The target is a DUF4258 domain-containing protein from Methanococcoides.

Target sequence: MNIKEFQELLSSIEIYDLIFTDHFKMRVEGRELKQFADIDQLHAILTTEVPKGIVNQEDNKFKIIYGINDKYDAILICAVRSESPVRISLITCIKQEANRRVK

Starting nanobody binder, numbered sequentially along the chain: QVQLQESGGGLVQAGGSLRLSCAASGRTSSINSMGWFRQAPGKEREFVAAINGRGSYTKYVDSVKGRFTISRDNSKNTVYLEMNSLKPEDTAVYYCGATSGILLFLEDLDDDYYWGQGTQVTVSS

Predicted structure:
């Protein structure tokens, strides 16, 4: 799956398409990313927000970059486990300095 | 390098309406999400409403749901707050806030957000 196909997939996902584990929830709560610990808020982010960038890692694994402010980004790592039915695993999310906004 | 200027505040009787505007200037390409906050005397600044960059998703504090409407006109780099059915407890200085980030982070009062100078809203009983 290329990045364009992945973006189209995200625009129409439902909450039940997401594999959201207690481990993922605990990790994001410990990283000041509480917005990603609530599946309803995470779904809203995935379906309504425009990421600053998407990087295909490997084997249908994607790094999605969301802006927090001018200094920081939230980096969501996820994997497409299946397209029929849609199953997307939420692997981790980290807060990272916004190196990519240096012009 | 982003300037935010609020306008539209004033004195209004309970049950009345006001429309606030916040015009952005300067490096407006740095702006994504915008919102409204308020601070009553002796209280902390609190979140009121936010709208994402495209205007496709909004969020409100529970106390204003159904009464306030946030909107934006990206051709004018302006966000609006239409306030209806105003109550004395809505009395506060209203601040426009903006971030280069996504909407759900705007509720956190991060020191890296852009802020306006505020506009006074006074609702008399």
């Amino acid at each position: 799956m290329n990045i364009k196909e992945f973006q189209e997939l995200l625009s129409s996902i439902e909450i039940y398409d997401l594999i959201f584990t207690d481990h993922f929830k605990m990790r994001v709560e410990g990283r000041e990313l509480k917005q990603f610990a609530d599946i309803d808020q995470l779904h809203a982010i995935l379906t309504t927000e425009v990421p600053k960038g998407i990087v295909n890692q490997e084997d249908n694994k994607f790094k999605i970059i969301y802006g927090i402010n001018d200094k920081y980004d939230a980096i969501l790592i996820c994997a497409v486990r299946s397209e029929s039915p849609v199953r997307i695993s939420l692997i981790t999310c980290i807060k990272q300095e916004a190196n990519r906004r240096v012009k | 390098q982003v300037q935010l200027q609020e306008s539209g505040g004033g004195l209004v009787q309970a049950g009345g309406s006001l429309r606030l505007s916040c015009a952005a200037s300067g490096r407006t390409s740095s702006i994504n999400s915008m919102g409204w906050f308020r601070q009553a005397p002796g209280k902390e600044r609190e979140f009121v409403a936010a709208i994402n960059g495209r205007g496709s998703y909004t969020k409100y504090v529970d106390s204003v749901k159904g009464r306030f409407t946030i909107s934006r006109d990206n051709s004018k780099n302006t966000v609006y707050l239409e306030m209806n059915s105003l109550k004395p407890e809505d009395t506060a200085v209203y601040y426009c806030g903006a971030t280069s980030g996504i909407l759900l982070f705007l509720e956190d009062l991060d020191d890296d957000y852009y802020w306006g100078q505020g506009t006074q809203v006074t609702v008399s009983s």

Every structure and every effect on binding described here comes from computation, not experiment.

Problem: Binder I102 rests against target I45, E49 and Y66 and shares a backbone hydrogen bond with G67. Binder F105 contacts target L33, Q35, F36, I68 and A74, and binder D112 forms a salt bridge with target K71. Classify the predicted effect of I102->W/F105->V/D112->W on binding as increased, decreased or unchanged.

Solution: Greatly decreased, with no reliable binding arrangement. Crowding at 102, lost nonpolar contact at 105 or the missing charge could each contribute. The starting design remains the running best.

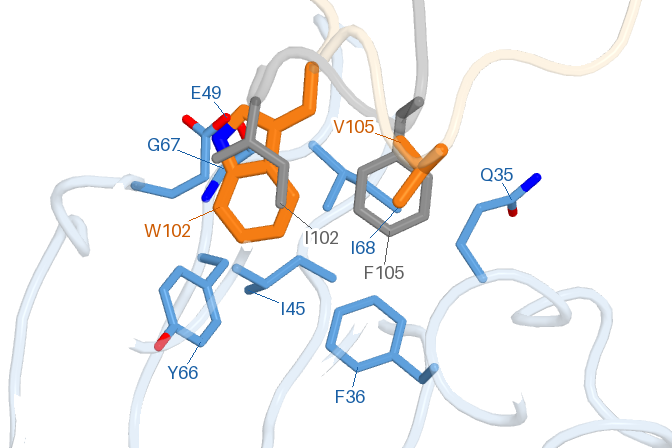
I102->W and F105->V near target F36, I45, Y66 and I68, with old side chains gray, new ones orange and target residues blue. Dashes in these pictures mark polar contacts in a single prediction; the description keeps to bonds found in a majority of the models.

Problem: Binder S100 hydrogen-bonds to target N69 and D70, while binder D108 salt-bridges to target K34 and hydrogen-bonds to Q35. Rate the predicted effect of S100->F/D108->Y on binding.

Solution: Very harmful, most likely, and both mutations are dropped. The complex becomes uncertain, perhaps because bulky rings cannot reproduce these short polar links.

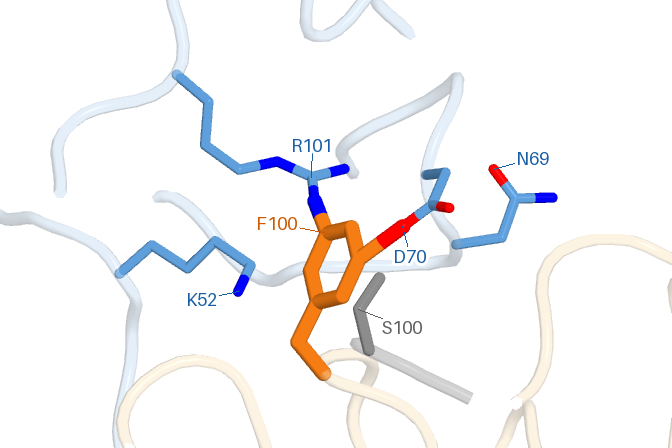
S100->F beside target N69 and D70.

Problem: In CDR2, binder Y57 touches target A44 and T48. In CDR3, L104 meets target Q35, Q41 and I45, and F105 lies against the patch around target F36. Say whether Y57->M/L104->M/F105->L is predicted to hurt or help binding.

Solution: It helps, and becomes the running best. M57 keeps the contact with target T48, and L105 keeps Q35, F36 and I68. M104 lies along target Q41, A44, I45 and E49, trading a backbone hydrogen bond to Q35 for one to E49. Binder N32 and R54 gain hydrogen bonds to the backbone of target V50 and T47, respectively, while binder T99, S100 and D108 each lose one. Slimmer or more flexible side chains may let the loops settle differently, but no single mutation can be credited.

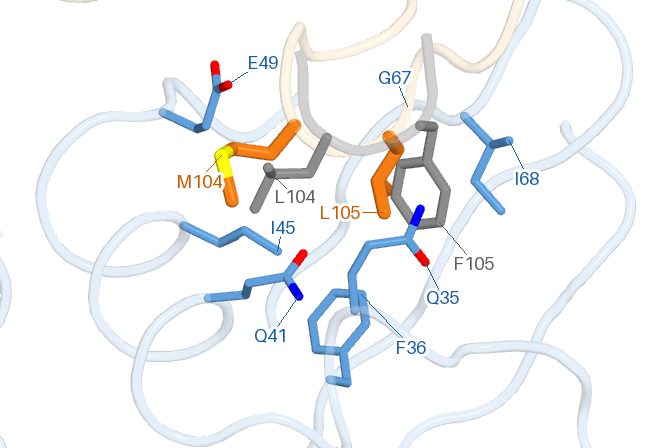
F105->L and L104->M among target Q35, F36, Q41, I45 and E49.

Problem: Binder S56 grazes target T48, binder L103 hydrogen-bonds through its backbone to target E49, and binder Y114 brushes target D70. Explain whether S56->R/L103->F/Y114->F gains or loses predicted affinity compared with the running best.

Solution: It loses a great deal and is set aside, with no dependable docking. Phenylalanine could make the same backbone bond, so the old contacts do not explain the loss.

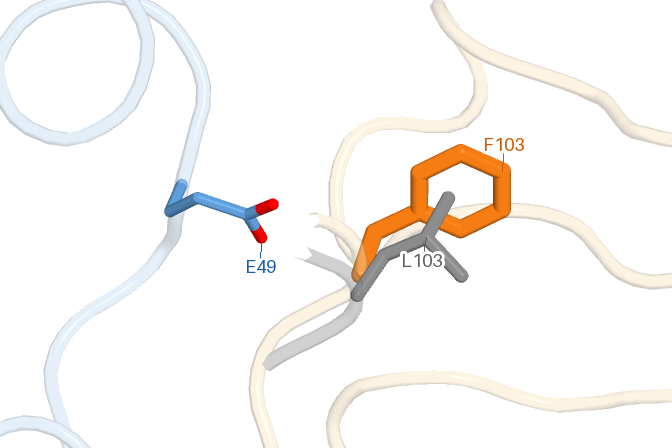
L103->F next to target E49.

Problem: Binder N52 hydrogen-bonds to the backbone of target T48, and binder L105 touches target Q35, F36 and I68. How should N52->Y/L105->I rank against the running best in predicted binding?

Solution: Far below it, with its placement unresolved. Tyrosine may disrupt the short hydrogen bond, or isoleucine, which branches nearer the backbone than leucine, may fit poorly. Neither is kept.

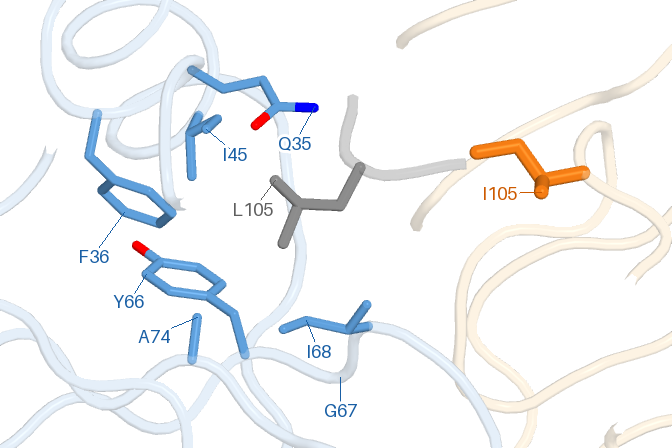
L105->I near target Q35, F36 and I68, with the variant overlaid on the earlier design's pose.

Problem: Binder G53 only skims target V50, while binder M104 lies along target Q41, A44, I45 and E49. Is G53->A/M104->H expected to enhance or reduce affinity?

Solution: It is expected to enhance it, and this is the new running best. A53 sits against target V50. H104 loses target Q41 but retains the other contacts and adds a second hydrogen bond to E49, while binder L105 slips off target I68. The added methyl may fill a small gap, and histidine plausibly suits a surface that is partly nonpolar and partly acidic. Either could account for the gain.

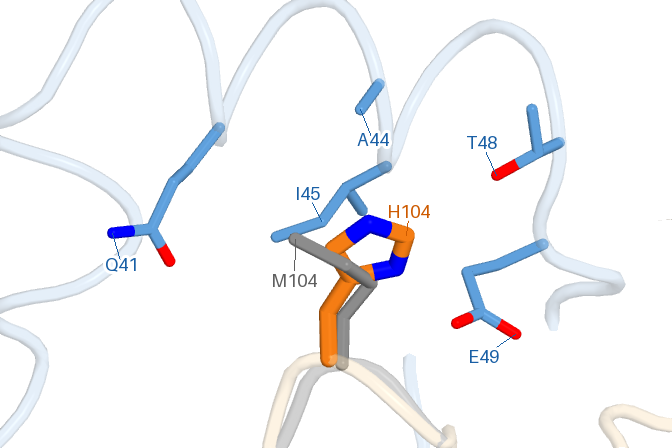
M104->H beside target A44, I45 and E49.

Problem: Binder I102 still nestles against target I45, E49 and Y66, while binder D110 now has no lasting target contact. Classify the predicted effect of I102->S/D110->T on binding.

Solution: Sharply decreased, so the running best stands. No convincing complex emerges. The likelier cause is serine, too small and polar to cover target I45 and Y66, although D110 could matter for loop shape.

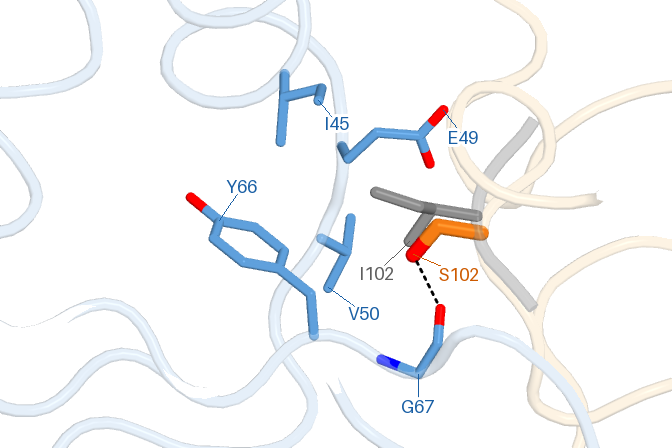
I102->S facing target I45, E49 and Y66.

Problem: Binder R54 hydrogen-bonds to the backbone of target T47 and leans on V50. Binder L103 has its backbone bond to target E49, and binder Y114 lightly touches target D70. Rate the predicted effect of R54->Y/L103->T/Y114->D on binding.

Solution: Severely harmful, most likely, and not adopted. The binder's position is uncertain. Tyrosine lacks arginine's flexible reach, and an aspartate at 114 could repel target D70.

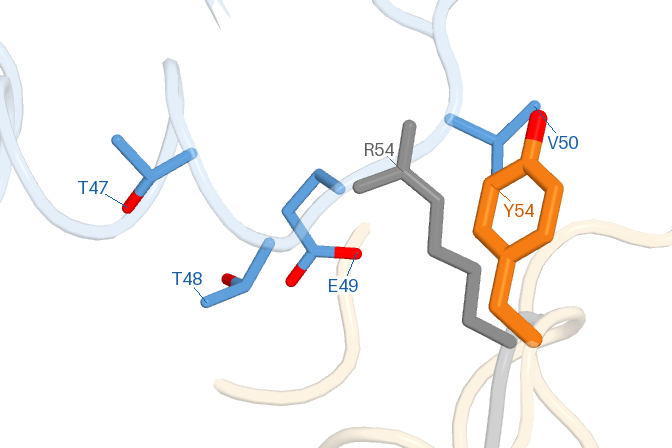
R54->Y near target T47 and V50, with the variant superposed on the earlier design's pose.

Problem: Binder N32, in CDR1, hydrogen-bonds to the backbone of target V50, and binder I102 sits against target I45 and Y66. Say whether N32->K/I102->L is predicted to hurt or help binding.

Solution: It hurts badly, giving no trustworthy complex, and is discarded. Leucine preserves nonpolar character, so the site may demand isoleucine's shape. Alternatively, lysine may be too long for asparagine's hydrogen bond.

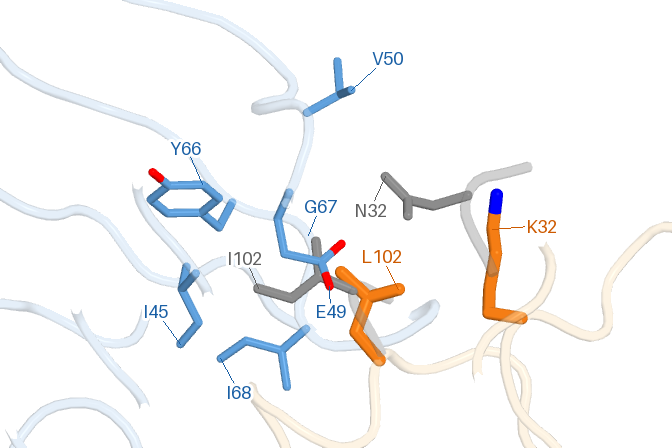
I102->L and N32->K around target I45, V50 and Y66.

Problem: Binder I102 and H104 both contact target I45 and E49, with H104 hydrogen-bonding to the latter. Binder D112 now touches and hydrogen-bonds to target N69. Explain whether I102->S/H104->F/D112->S gains or loses predicted affinity.

Solution: It loses heavily and is not kept, with no clear binding mode. Phenylalanine's ring cannot hydrogen-bond to target E49, but serine at 102 might explain the result by itself.

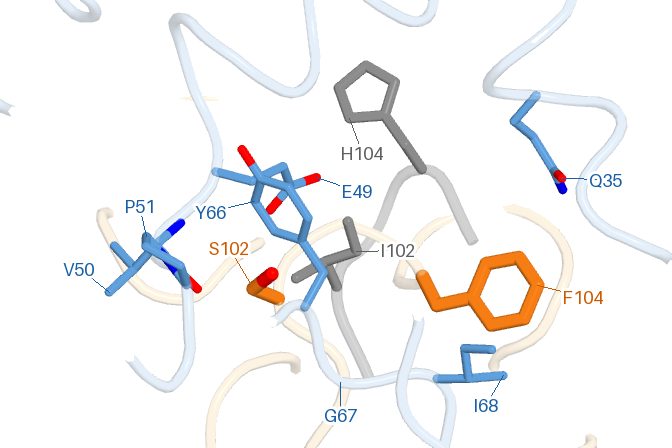
H104->F and I102->S near target E49 and Y66, with the variant placed on the earlier design's pose.

Problem: Binder L105 touches target Q35 and F36, binder I102 adjoins target Y66, and binder D108 no longer has a persistent partner. How should I102->S/L105->Y/D108->R rank in predicted binding?

Solution: Far below the running best, which stays. The model cannot place it reliably. With serine again at 102, this round says little about the tyrosine or arginine.

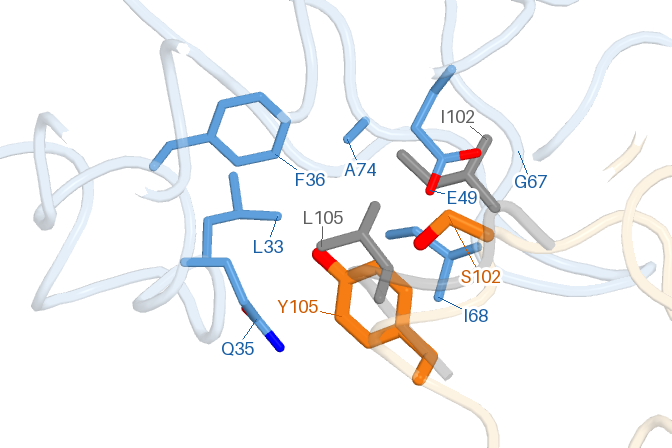
L105->Y and I102->S near target Q35, F36 and E49, with the variant overlaid on the earlier design's pose.

Problem: Binder S30 has a glancing contact with target R101, and binder G101 skims target G67, I68 and N69. Is S30->W/G101->L expected to enhance or reduce affinity?

Solution: It is expected to reduce it greatly, and is dropped. The docking is unresolved. Glycine may be what lets CDR3 approach this target strand, though the bulky tryptophan could also interfere.

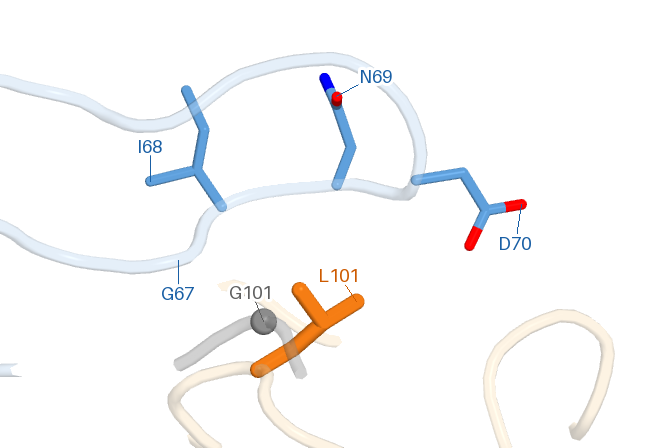
G101->L alongside target G67, I68 and N69.

Problem: Binder R54 touches target V50 and bonds to the backbone of T47, while binder S100 hydrogen-bonds to the backbone of target N69. Classify the predicted effect of R54->K/S100->N on binding.

Solution: Essentially unchanged, so the running best is retained. K54 lies against target T48 and V50 without the T47 bond. N100 keeps the bond to target N69, rests against that residue and adds a hydrogen bond to D70. Both mutations may be tolerated because they preserve the chemistry, or a loss and a gain may cancel.

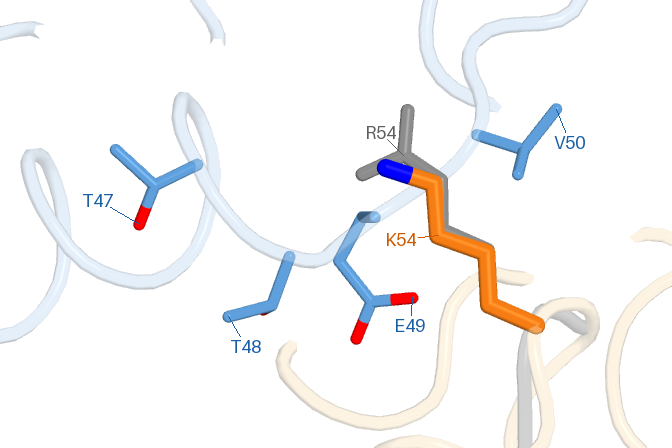
R54->K beside target T47, T48 and V50.

Problem: Binder G101 runs lightly along target G67 to N69, and its neighbour I102 pairs backbones with target G67 while touching I45 and Y66. Rate the predicted effect of G101->M/I102->N on binding.

Solution: Very harmful, most likely, and neither mutation stays. No credible complex results. Methionine may crowd the strand, and asparagine brings a polar amide to largely nonpolar neighbours.

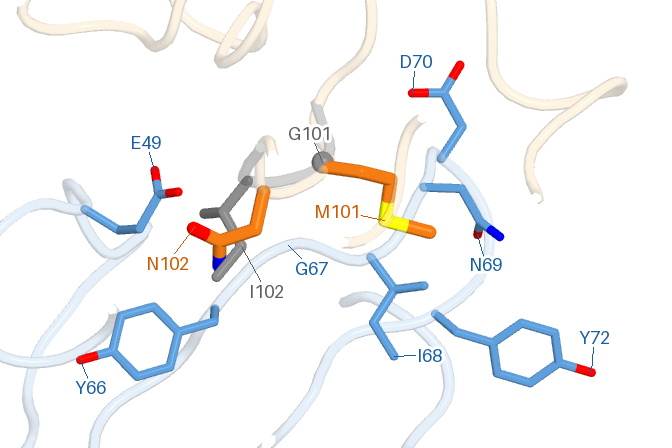
I102->N and G101->M near target Y66, G67 and I68, with the variant superposed on the earlier design's pose.

Problem: Binder I102 has its backbone hydrogen bond with target G67, whereas binder D110 lacks a regular contact. Say whether I102->P/D110->N is predicted to hurt or help binding.

Solution: It hurts greatly and is set aside, its position on the target in doubt. Proline has no backbone NH and restricts the loop, so it may spoil the pairing with target G67 as well as the side-chain fit.

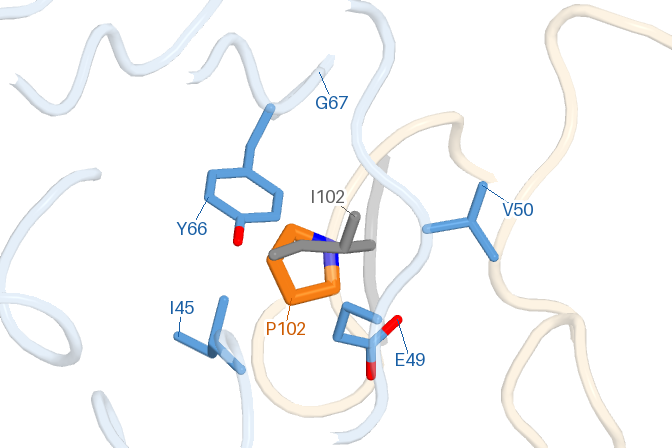
I102->P opposite target I45, Y66 and G67.

Problem: Binder G101, I102 and L103 pass along target G67 to N69, I45 and Y66, and E49, respectively. Explain whether G101->R/I102->N/L103->F gains or loses predicted affinity.

Solution: It loses a great deal, with no settled binding mode, and is discarded. Changing three consecutive residues probably distorts the segment carrying the backbone bonds to target G67 and E49.

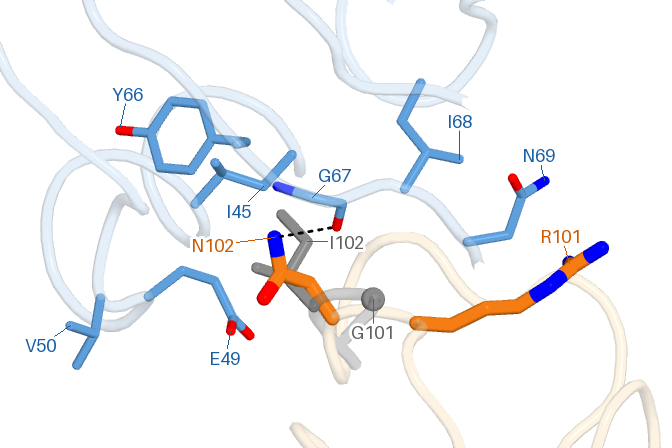
I102->N and G101->R near target I45, Y66, G67 and N69.

Problem: Binder E107 has no sustained target contact, and binder Y114 only brushes target D70. How should E107->S/Y114->R rank against the running best in predicted binding?

Solution: Above it, and both mutations are carried forward. R114 forms a salt bridge with target D70, while S107 remains without a steady partner. The charge pair is the likely reason, consistent with the poor variants carrying phenylalanine or aspartate at 114, though removing E107's charge may also contribute.

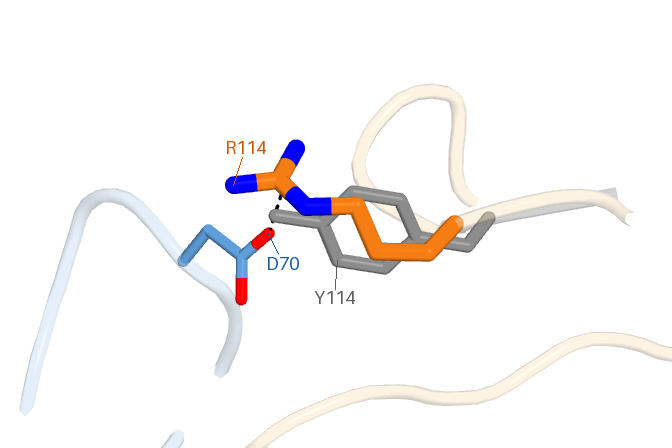
Y114->R next to target D70.

The best design overall carries G53->A/Y57->M/L104->H/F105->L/E107->S/Y114->R. Its interface is modelled with confidence, and its predicted binding is far better than that of the start.

Final sequence: QVQLQESGGGLVQAGGSLRLSCAASGRTSSINSMGWFRQAPGKEREFVAAINARGSMTKYVDSVKGRFTISRDNSKNTVYLEMNSLKPEDTAVYYCGATSGILHLLSDLDDDYRWGQGTQVTVSS

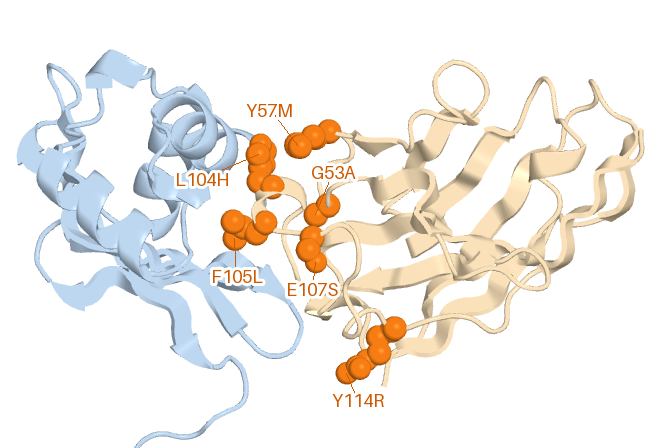
The final complex, with the target pale blue, the binder pale orange and side chains that differ from the start as orange spheres.

The predictions favor a CDR3 that keeps G101, I102 and L103, with isoleucine against target I45 and Y66 and backbone bonds to G67 and E49. Every variant altering this segment fares far worse, although each also carries other mutations. Next to it, they favor histidine at binder 104 for hydrogen bonding to target E49, and leucine at 105 against target Q35 and F36. Around target N69 and D70, a small polar residue suits binder 100, D112 keeps a contact, and a positive charge suits 114. Binder N32, A53 and a long basic side chain at 54 hold the stretch from target T47 to V50.

The same predictions argue, more tentatively, against bulk at binder 101, aromatic rings in place of the hydrogen-bonding residues at 52, 54 and 100, valine or isoleucine at 105, and a negative charge facing target D70.